# Mutating a nanobody against a MerR family regulator

A binding site that mixes greasy and polar groups poses a chemical problem: the binder must cover the hydrocarbon without leaving buried polar atoms unpaired. The site studied here, on a MerR family transcriptional regulator from Polaribacter, combined leucine, isoleucine and aromatic side chains with charged residues, spread over helices and strands. The binder was a 126-residue nanobody.

Target sequence: MEYNIIASPLANSTYLQNIDYLEMHWSEKEVINFITKVSDIIIILKLSPETFKKWEKDKTIHKVEVLKQITLYYQIATKDVELLLFFNNLQDPNKLNEFLQ

Starting nanobody: QVQLVESGGGLVQAGGSLRLSCAASGNILLAKSMGWYRQTPGSQRELVATINRLPGSNAGNTNYVDSVKGRFTISGDNAKNTVYLQMSSLKPEDTAVYYCNLELLPLRRSDEYGYWGQGTQVTVSS

This is the structural model for those sequences.
């Protein structure tokens, strides 16, 4: 059984924002590393979305570190995995609650 | 190297439907978006629809030019590296050459911004 991956508008925009961040403040190598790891994670989520740990503040949400500076938050539904947000961990952590509430 | 191959164009009566397909060959890991543009003689290409791509998924934000909203739908099939444009309620003003585009992420090593297909003619008669 393979889950369908759905991305929220916020997940799509934060994906691109983090790419811009990585190119500006890190390197092209980090951009490629990020994209590659996102692809690898999505492959896992299609088959085994329960693999990654649950978020403490809302156990219906899972999280996975893509890079040390960027964490992906997602939810599992019946046949879908919804990507919610690619959070830059260097931001104010209170922003995370605002995005996911 | 990415190649884009369009199909599905043709002649159709006003009010009819067509489905365009664009198959990408090669590695599209670095694709930012795929989409459709159209062009009439003497005009610049105009955006019709785009879908932002996340690697390994069909998911993405869609964007449409106002004149096609509610009539055209862009979608993707990640397993085939293909995007589709479902066109419904076609009007004579939709007559154009439709081009598939793949936009690349703007990385420092490249002046390459993306790839274009050869175009497919859509003709809507009254």

Every structure and binding outcome described here was computed, and none was measured by experiment. Numbering runs sequentially along each chain, without an antibody scheme.

At the start, the nanobody's CDR1 loop set Leu29 against target Ile35. CDR2 reached target Tyr15, Val38, Ser39 and Ile42, along with the strand around Ile5, while CDR3 met target Ile19, Glu23 and Glu28. All mutations were in the nanobody, and each mutant was compared with the parent, the top-ranking design at that point.

## N58Y

N58Y raised predicted affinity. In CDR2, Asn58 had made no lasting contact, and Tyr58 only grazed target Ile5. However, neighboring Ala59 gained a backbone-to-backbone hydrogen bond with target Ala7, so the benefit may have come indirectly, through the seating of the loop. This mutant became the parent.

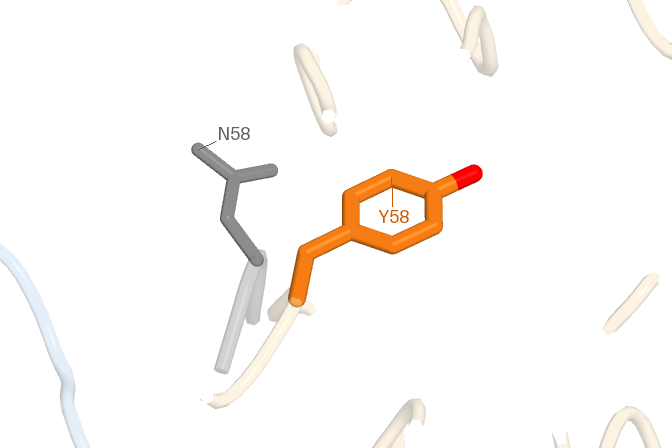
N58Y is shown with no target residue near enough to draw; close-ups color the old side chain gray, the new one orange and target residues blue. Here and below, any dashes link polar atoms that lie close in one sampled model; the text goes by what most predictions agree on, which may be fewer bonds.

## R109K

R109K left predicted binding essentially unchanged. Arginine and lysine at this CDR3 position both skimmed target Glu23 and Glu28, and keeping the positive charge probably preserved any loose attraction to them. The parent kept Arg109.

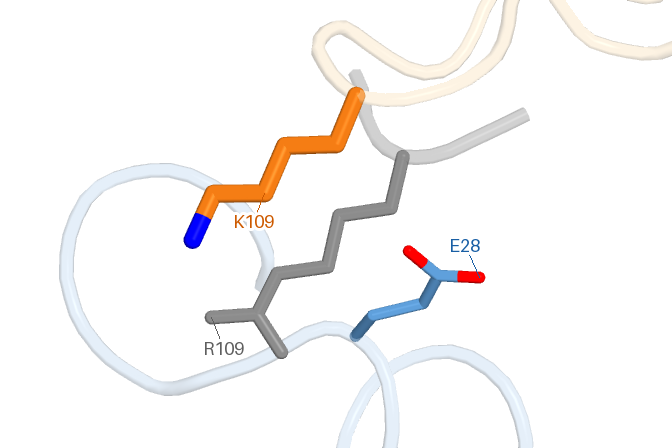
R109K is shown beside target Glu28.

## S57V

The predicted effect of S57V was positive. Ser57 in CDR2 had only brushed target Ile5 and Ile42, whereas valine nestled against both, as well as Ile6 and Ala7. A branched hydrocarbon plausibly suited this nonpolar patch better than a hydroxyl did.

Binder Asn52, Leu54 and Ala59 also settled against target Asn12. The gain came despite the loss of backbone hydrogen bonds from binder Gly56 to target Lys46 and from Ala59 to target Ala7, and of the contact between Pro55 and target Ile35. The new parent carried N58Y/S57V.

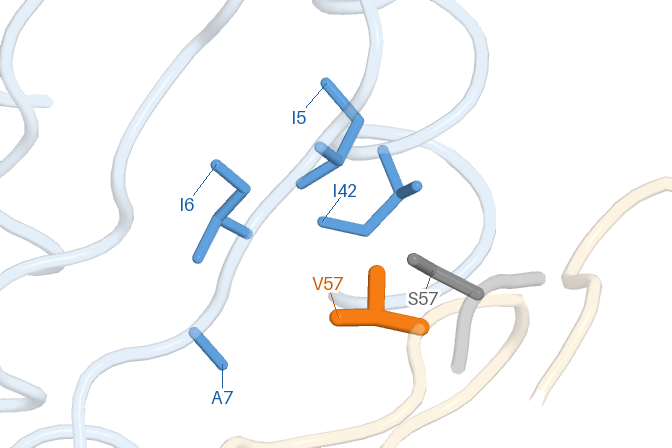
S57V is shown among target Ile5, Ile6, Ala7 and Ile42.

## L54V/P55A/G56K/L105W

L54V/P55A/G56K/L105W ranked far lower. In the parent, Leu54 lay against target Asn12, Tyr15 and Phe86, Pro55 against Tyr15, Val38 and Ser39, and Leu105 against Ile19, while Gly56 sat near Lys46. The mutant had no reliably modelled placement, so no single mutation could be blamed. It was discarded.

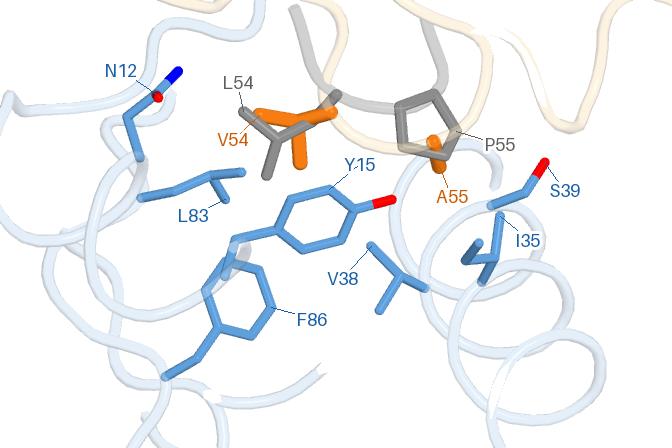
L54V and P55A are shown with target residues including Tyr15, Val38, Ser39 and Phe86.

## R53L/P55V/G56N/R108W

Predicted binding was much weaker for R53L/P55V/G56N/R108W. Arg53 and Gly56 had been marginal contacts, but Pro55 had fitted against the target helices and Arg108 in CDR3 had hydrogen-bonded to target Glu23. Disturbing both loops together may have been costly, though the mutant's position was too uncertain to tell. The parent stayed.

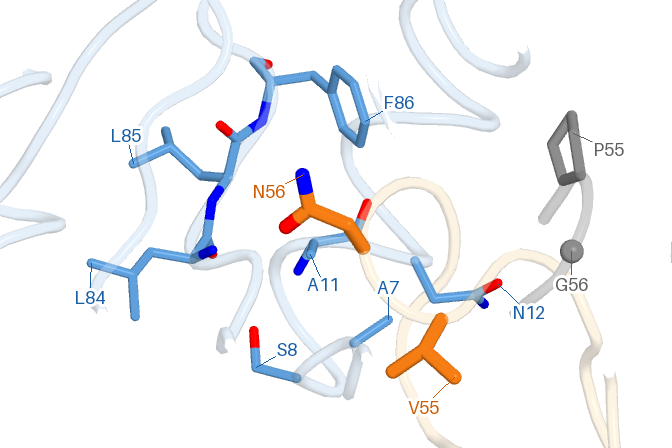
P55V and G56N, overlaid on the parent's pose, are shown near target Ala7, Asn12 and Phe86.

## L29V/R53V/L54Y/P55I

L29V/R53V/L54Y/P55I was predicted to be severely damaging. The nanobody moved on the target, and CDR2 lost much of its grip. Tyr54 kept target Tyr15 but gave up Asn12 and Phe86, Ile55 retained only a glancing contact with Tyr15, and Val53 made no steady contact. The larger side chains at 54 and 55 may have fitted poorly.

Val29 reached target Ile32 as well as Ile35, and binder Arg108 gained a salt bridge to target Asp20, but these evidently did not compensate. Nothing was carried forward.

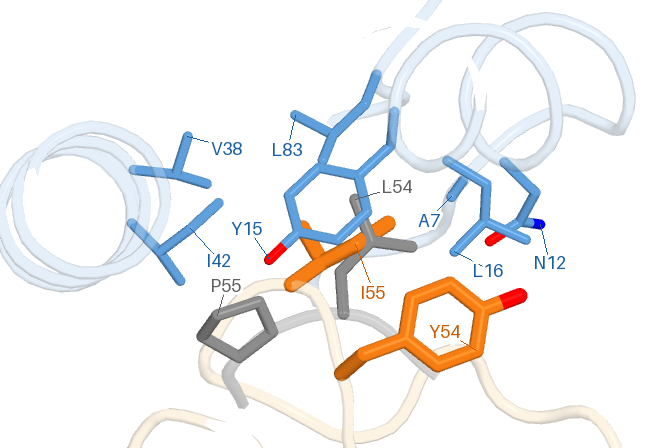
L54Y and P55I are shown with target residues including Asn12, Tyr15, Val38 and Ile42.

## L30V/L54I/G56D/A59D

Predicted affinity fell sharply with L30V/L54I/G56D/A59D. Ile54 kept leucine's partners and Asp56 hydrogen-bonded to target Ser39. However, the shorter Val30 loosened the CDR1 contact with target Ile32, Asp59 sat only lightly against target Asn12 and Ala7, and binder Gly60 lost its backbone hydrogen bond with Ala7. Placing a charge beside that strand pairing was one possible cost, though it was not isolated. The mutant was dropped.

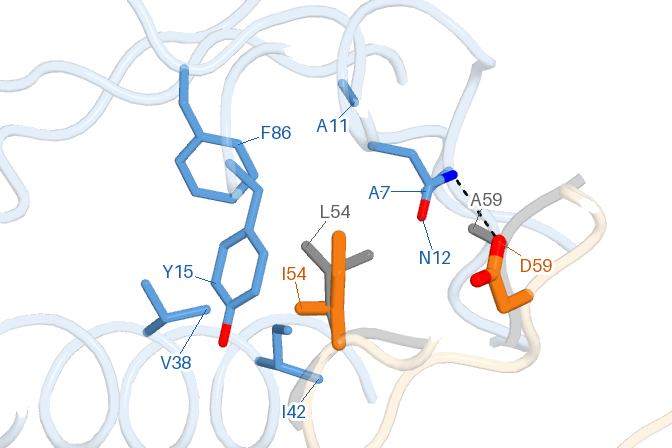
L54I and A59D are shown with target residues including Ala7, Asn12, Tyr15 and Phe86.

## A59I

A59I ranked lower than the parent. Isoleucine added target Ala7 to alanine's contact with Asn12, and binder Pro55 and Gly56 regained their links to target Ile35 and Lys46. Yet Gly60 lost its backbone bond with target Ala7, and Leu54 left target Asn12 and Phe86. In this arrangement of the loop, the extra bulk seemed to displace more valuable contacts than it made. Ala59 stayed.

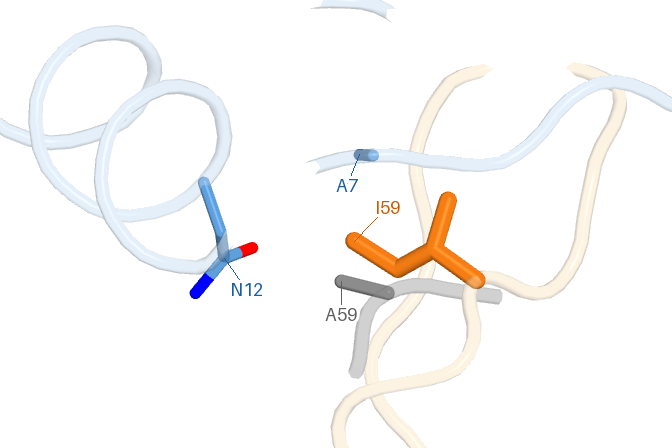
A59I is shown beside target Ala7 and Asn12.

## Y58L

Y58L was predicted to be tolerated, with no clear gain. Leucine, like tyrosine, merely grazed target Ala7, suggesting that the aromatic ring was dispensable. Binder Arg108 lost a hydrogen bond to the backbone of target Glu23 without evident cost. The parent retained Tyr58.

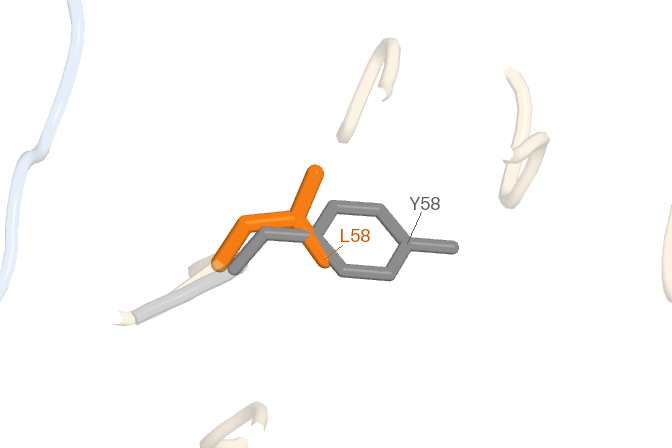
Y58L is shown with no target residue close enough to draw.

## L29S

L29S weakened predicted binding. Leu29 had rested on target Ile35, which the short, polar serine scarcely reached. Arg108 again lost its bond to the target Glu23 backbone, but that loss had been harmless with Y58L, so uncovering a hydrophobic patch was the likelier cause. Leucine was kept.

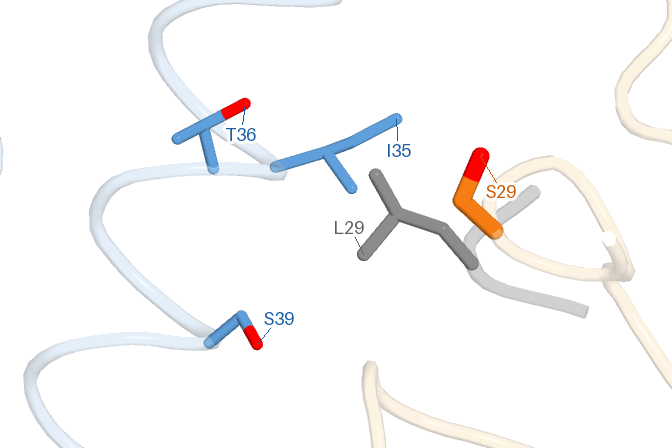
L29S is shown near target Ile35, Thr36 and Ser39.

## G56D

The predicted effect of G56D was neutral. Glycine had lightly touched target Lys46, while aspartate hydrogen-bonded to target Ser39, and binder Asn52 gained a bond to target Asn12. Such bonds may only repay the cost of stripping water from polar groups. The parent was unchanged, and G56D alone could not account for the poor ranking of L30V/L54I/G56D/A59D.

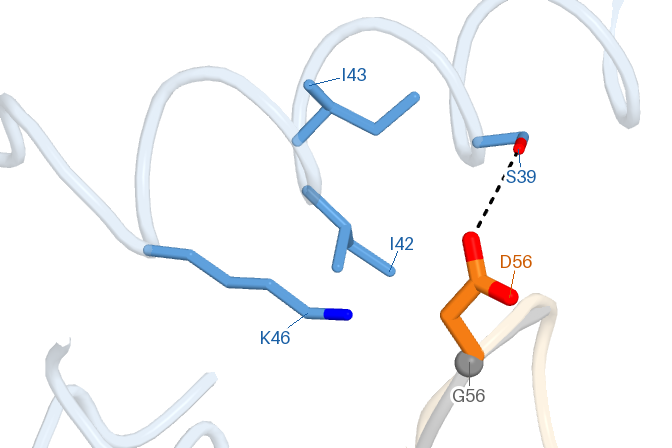
G56D is shown near target Ser39, Ile42, Ile43 and Lys46.

## G56S

G56S ranked far below the parent. Glycine's slight contact with target Lys46 gave way to a complex that could not be modelled with confidence. The contacts did not explain this, and since aspartate had been tolerated, neither crowding nor a strict need for glycine fitted. Gly56 remained.

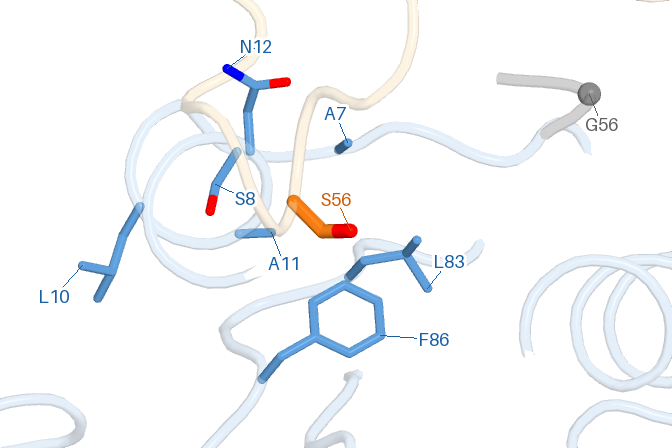
G56S, overlaid on the parent's pose, is shown near target Ala7, Asn12, Leu83 and Phe86.

## L54Y/V57I/L107F/R108M

L54Y/V57I/L107F/R108M had a strongly negative predicted effect. It enlarged Leu54 and Val57, both already in close contact with the target, and Leu107, which lay against target Glu28. It also removed the charge of Arg108 beside target Glu23. Crowding and lost polar bonding were both plausible, but no dependable binding geometry emerged, and the mutant was set aside.

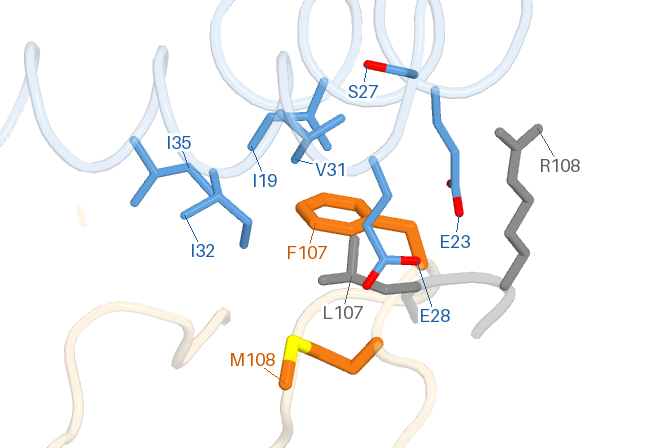
L107F and R108M, overlaid on the parent's pose, are shown near target Ile19, Glu23 and Glu28.

## L29I/L54Y/P55A/R108F

Predicted affinity was much lower with L29I/L54Y/P55A/R108F. The replaced residues had engaged target Ile35, Tyr15, Phe86, Ser39 and Glu23, among others, and the mutant found no convincing placement. Tyr54 and an uncharged residue at 108 had each appeared in other low-ranking mutants, which made them suspects without isolating either. The parent stood.

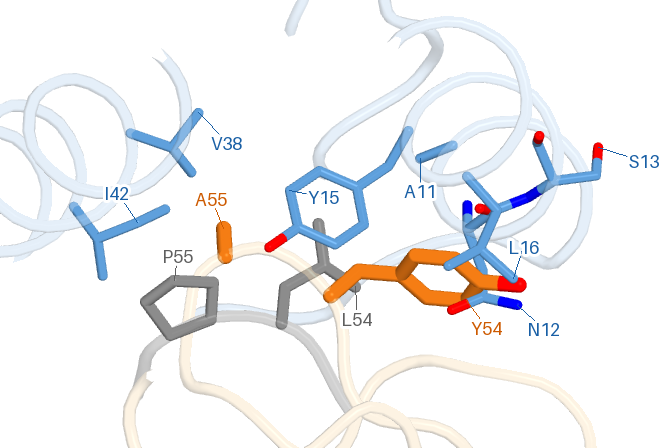
L54Y and P55A, overlaid on the parent's pose, are shown near target Asn12, Tyr15, Val38 and Ile42.

## L29W/L54S/A59T/L107R

L29W/L54S/A59T/L107R was predicted to be highly damaging and was not kept. Serine removed much of the hydrocarbon that Leu54 had presented to target Tyr15 and Phe86. The other mutations added bulk where the parent met target Ile35, Asn12 and Glu28. Arg107 might in principle have paired with Glu28, but the modelled complex was too doubtful to show new contacts.

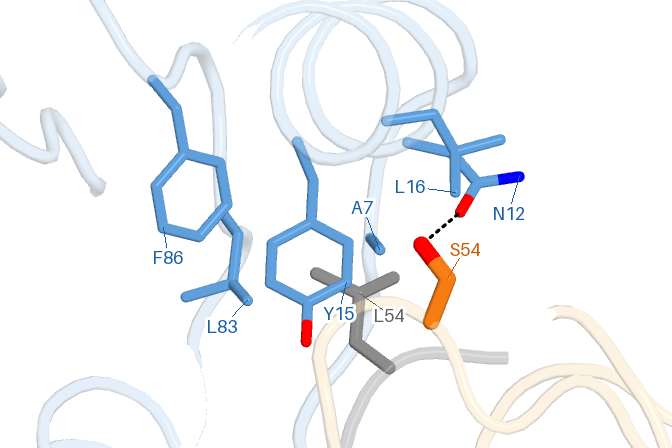
L54S is shown with target residues including Asn12, Tyr15, Leu83 and Phe86.

## Y58R/L105M/R108Q/R109E

With Y58R/L105M/R108Q/R109E, predicted binding became far weaker. Tyr58 had been peripheral and Leu105 had covered target Ile19, while Arg108 and Arg109 had engaged target Glu23 and Glu28. Replacing both arginines turned a positive loop segment negative beside those acids. Repulsion was a reasonable inference, though no trustworthy pose supported it. The mutant was rejected.

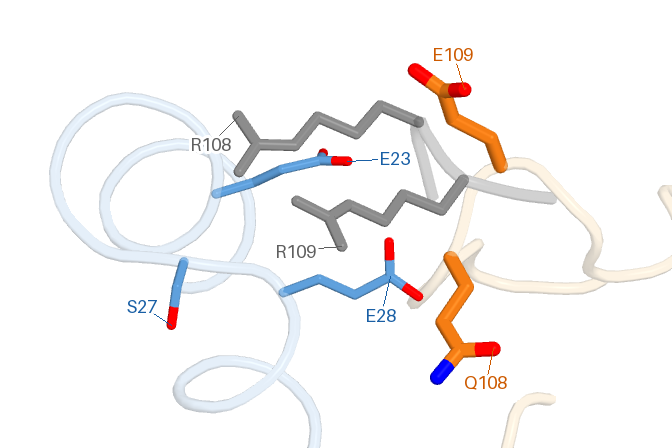
R108Q and R109E, overlaid on the parent's pose, are shown near target Glu23, Ser27 and Glu28.

## P55A/Y58Q/A59I/L105I

P55A/Y58Q/A59I/L105I ranked higher, and the nanobody settled into a different position. Ala55 kept proline's contacts with target Val38 and Ser39, added Ile35, and made backbone hydrogen bonds to Tyr15 and Ser39. Unlike proline, alanine has a backbone NH to donate, which may have helped. Ile105 extended its hydrophobic contact from target Ile19 to Tyr15 and Leu16, while Gln58 remained peripheral, near target Lys46.

Ile59 moved from target Asn12 to Ile5, and binder Gly60 now paired with the backbone of Ile5. Leu54 gained target Ile42, although it and Asn52 left target Asn12, and Lys32 left target Leu16. A59I had been unfavorable alone, so its value probably depended on this new alignment along the strand. No mutation could be credited individually, and all four entered the parent.

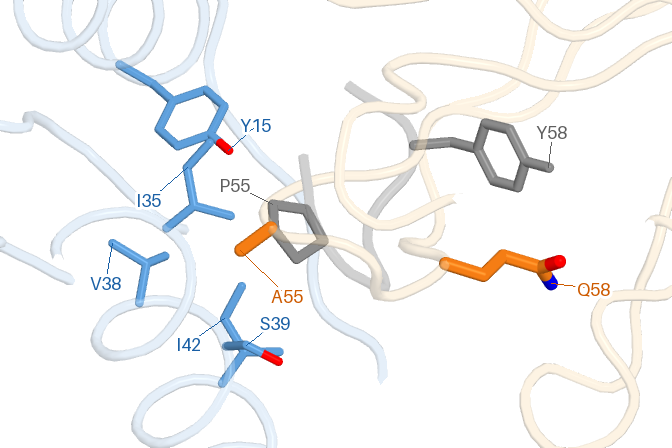
P55A and Y58Q are shown with target Tyr15, Ile35, Val38, Ser39 and Ile42.

## L29M

L29M ranked about level with the new parent. Leu29 now touched target Ile32 and Ile35, and methionine kept only Ile35. Together with L29S, this suggested that covering Ile35 with a sizeable nonpolar side chain mattered more than exact shape. Leu29 was retained.

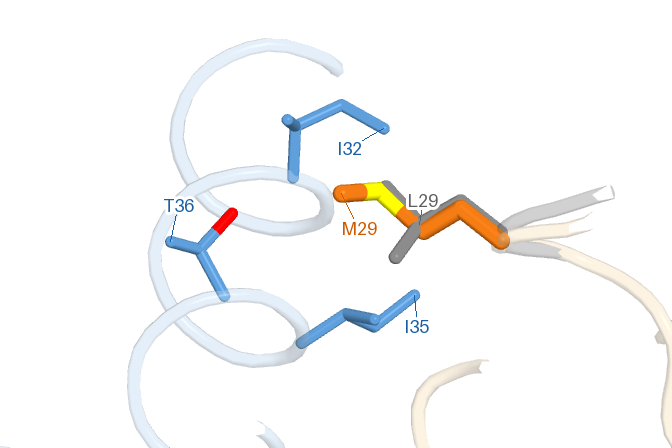
L29M is shown beside target Ile32, Ile35 and Thr36.

## I105F

I105F lowered predicted affinity. Phenylalanine kept isoleucine's contacts with target Tyr15 and Leu16 but lost Ile19. The flat, rigid ring apparently followed this helical surface less well than a branched aliphatic chain did, so Ile105 stayed.

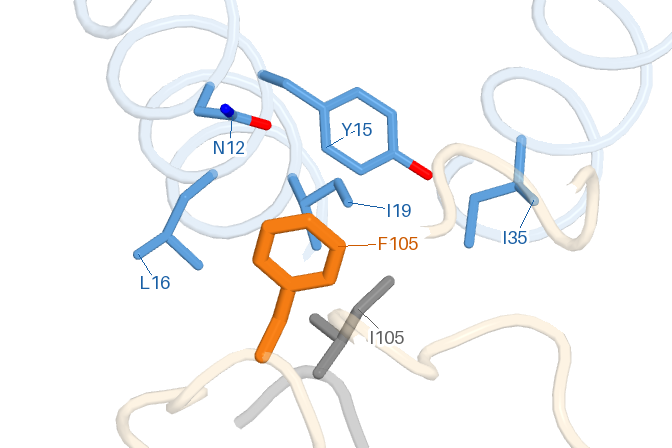
I105F is shown with target residues including Tyr15, Leu16 and Ile19.

## What the target asked of a binder

The best design overall carried P55A/S57V/N58Q/A59I/L105I. It ranked far higher than the starting nanobody, and its interface was modelled with confidence.

Final nanobody: QVQLVESGGGLVQAGGSLRLSCAASGNILLAKSMGWYRQTPGSQRELVATINRLAGVQIGNTNYVDSVKGRFTISGDNAKNTVYLQMSSLKPEDTAVYYCNLELIPLRRSDEYGYWGQGTQVTVSS

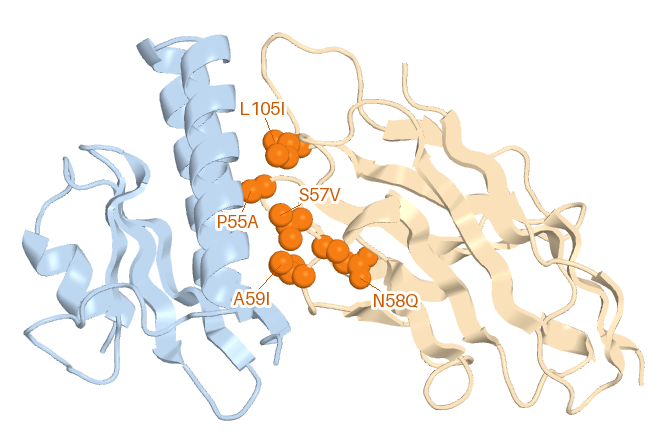
The final complex shows the target in pale blue and the nanobody in pale orange, with side chains that differ from the start as orange spheres.

The predictions favored aliphatic side chains across the hydrophobic center of the site. Binder Leu54 met target Tyr15, Ile42, Leu83 and Phe86, and Val57, whose benefit was shown alone, ended up against target Ser39 and Ile42. Binder Ile105 spanned target Tyr15, Leu16 and Ile19, while leucine or methionine at 29 covered target Ile35.

Backbone hydrogen bonds complemented this packing. The small binder Ala55 bonded to target Tyr15 and Ser39, and Gly60 paired with target Ile5, with Ile59 resting alongside. At the acidic edge, the favored design kept Arg108 against target Asp20 and Glu23, and arginine and lysine ranked alike at 109. Binder position 58 made little direct contact.

The predictions disfavored serine at binder positions 29 and 56, phenylalanine at 105, and isoleucine at 59 without accompanying changes. Replacing Leu54 or Arg108 always coincided with large predicted losses, but only in combination with other mutations, so keeping both was a prudent choice rather than a demonstrated requirement.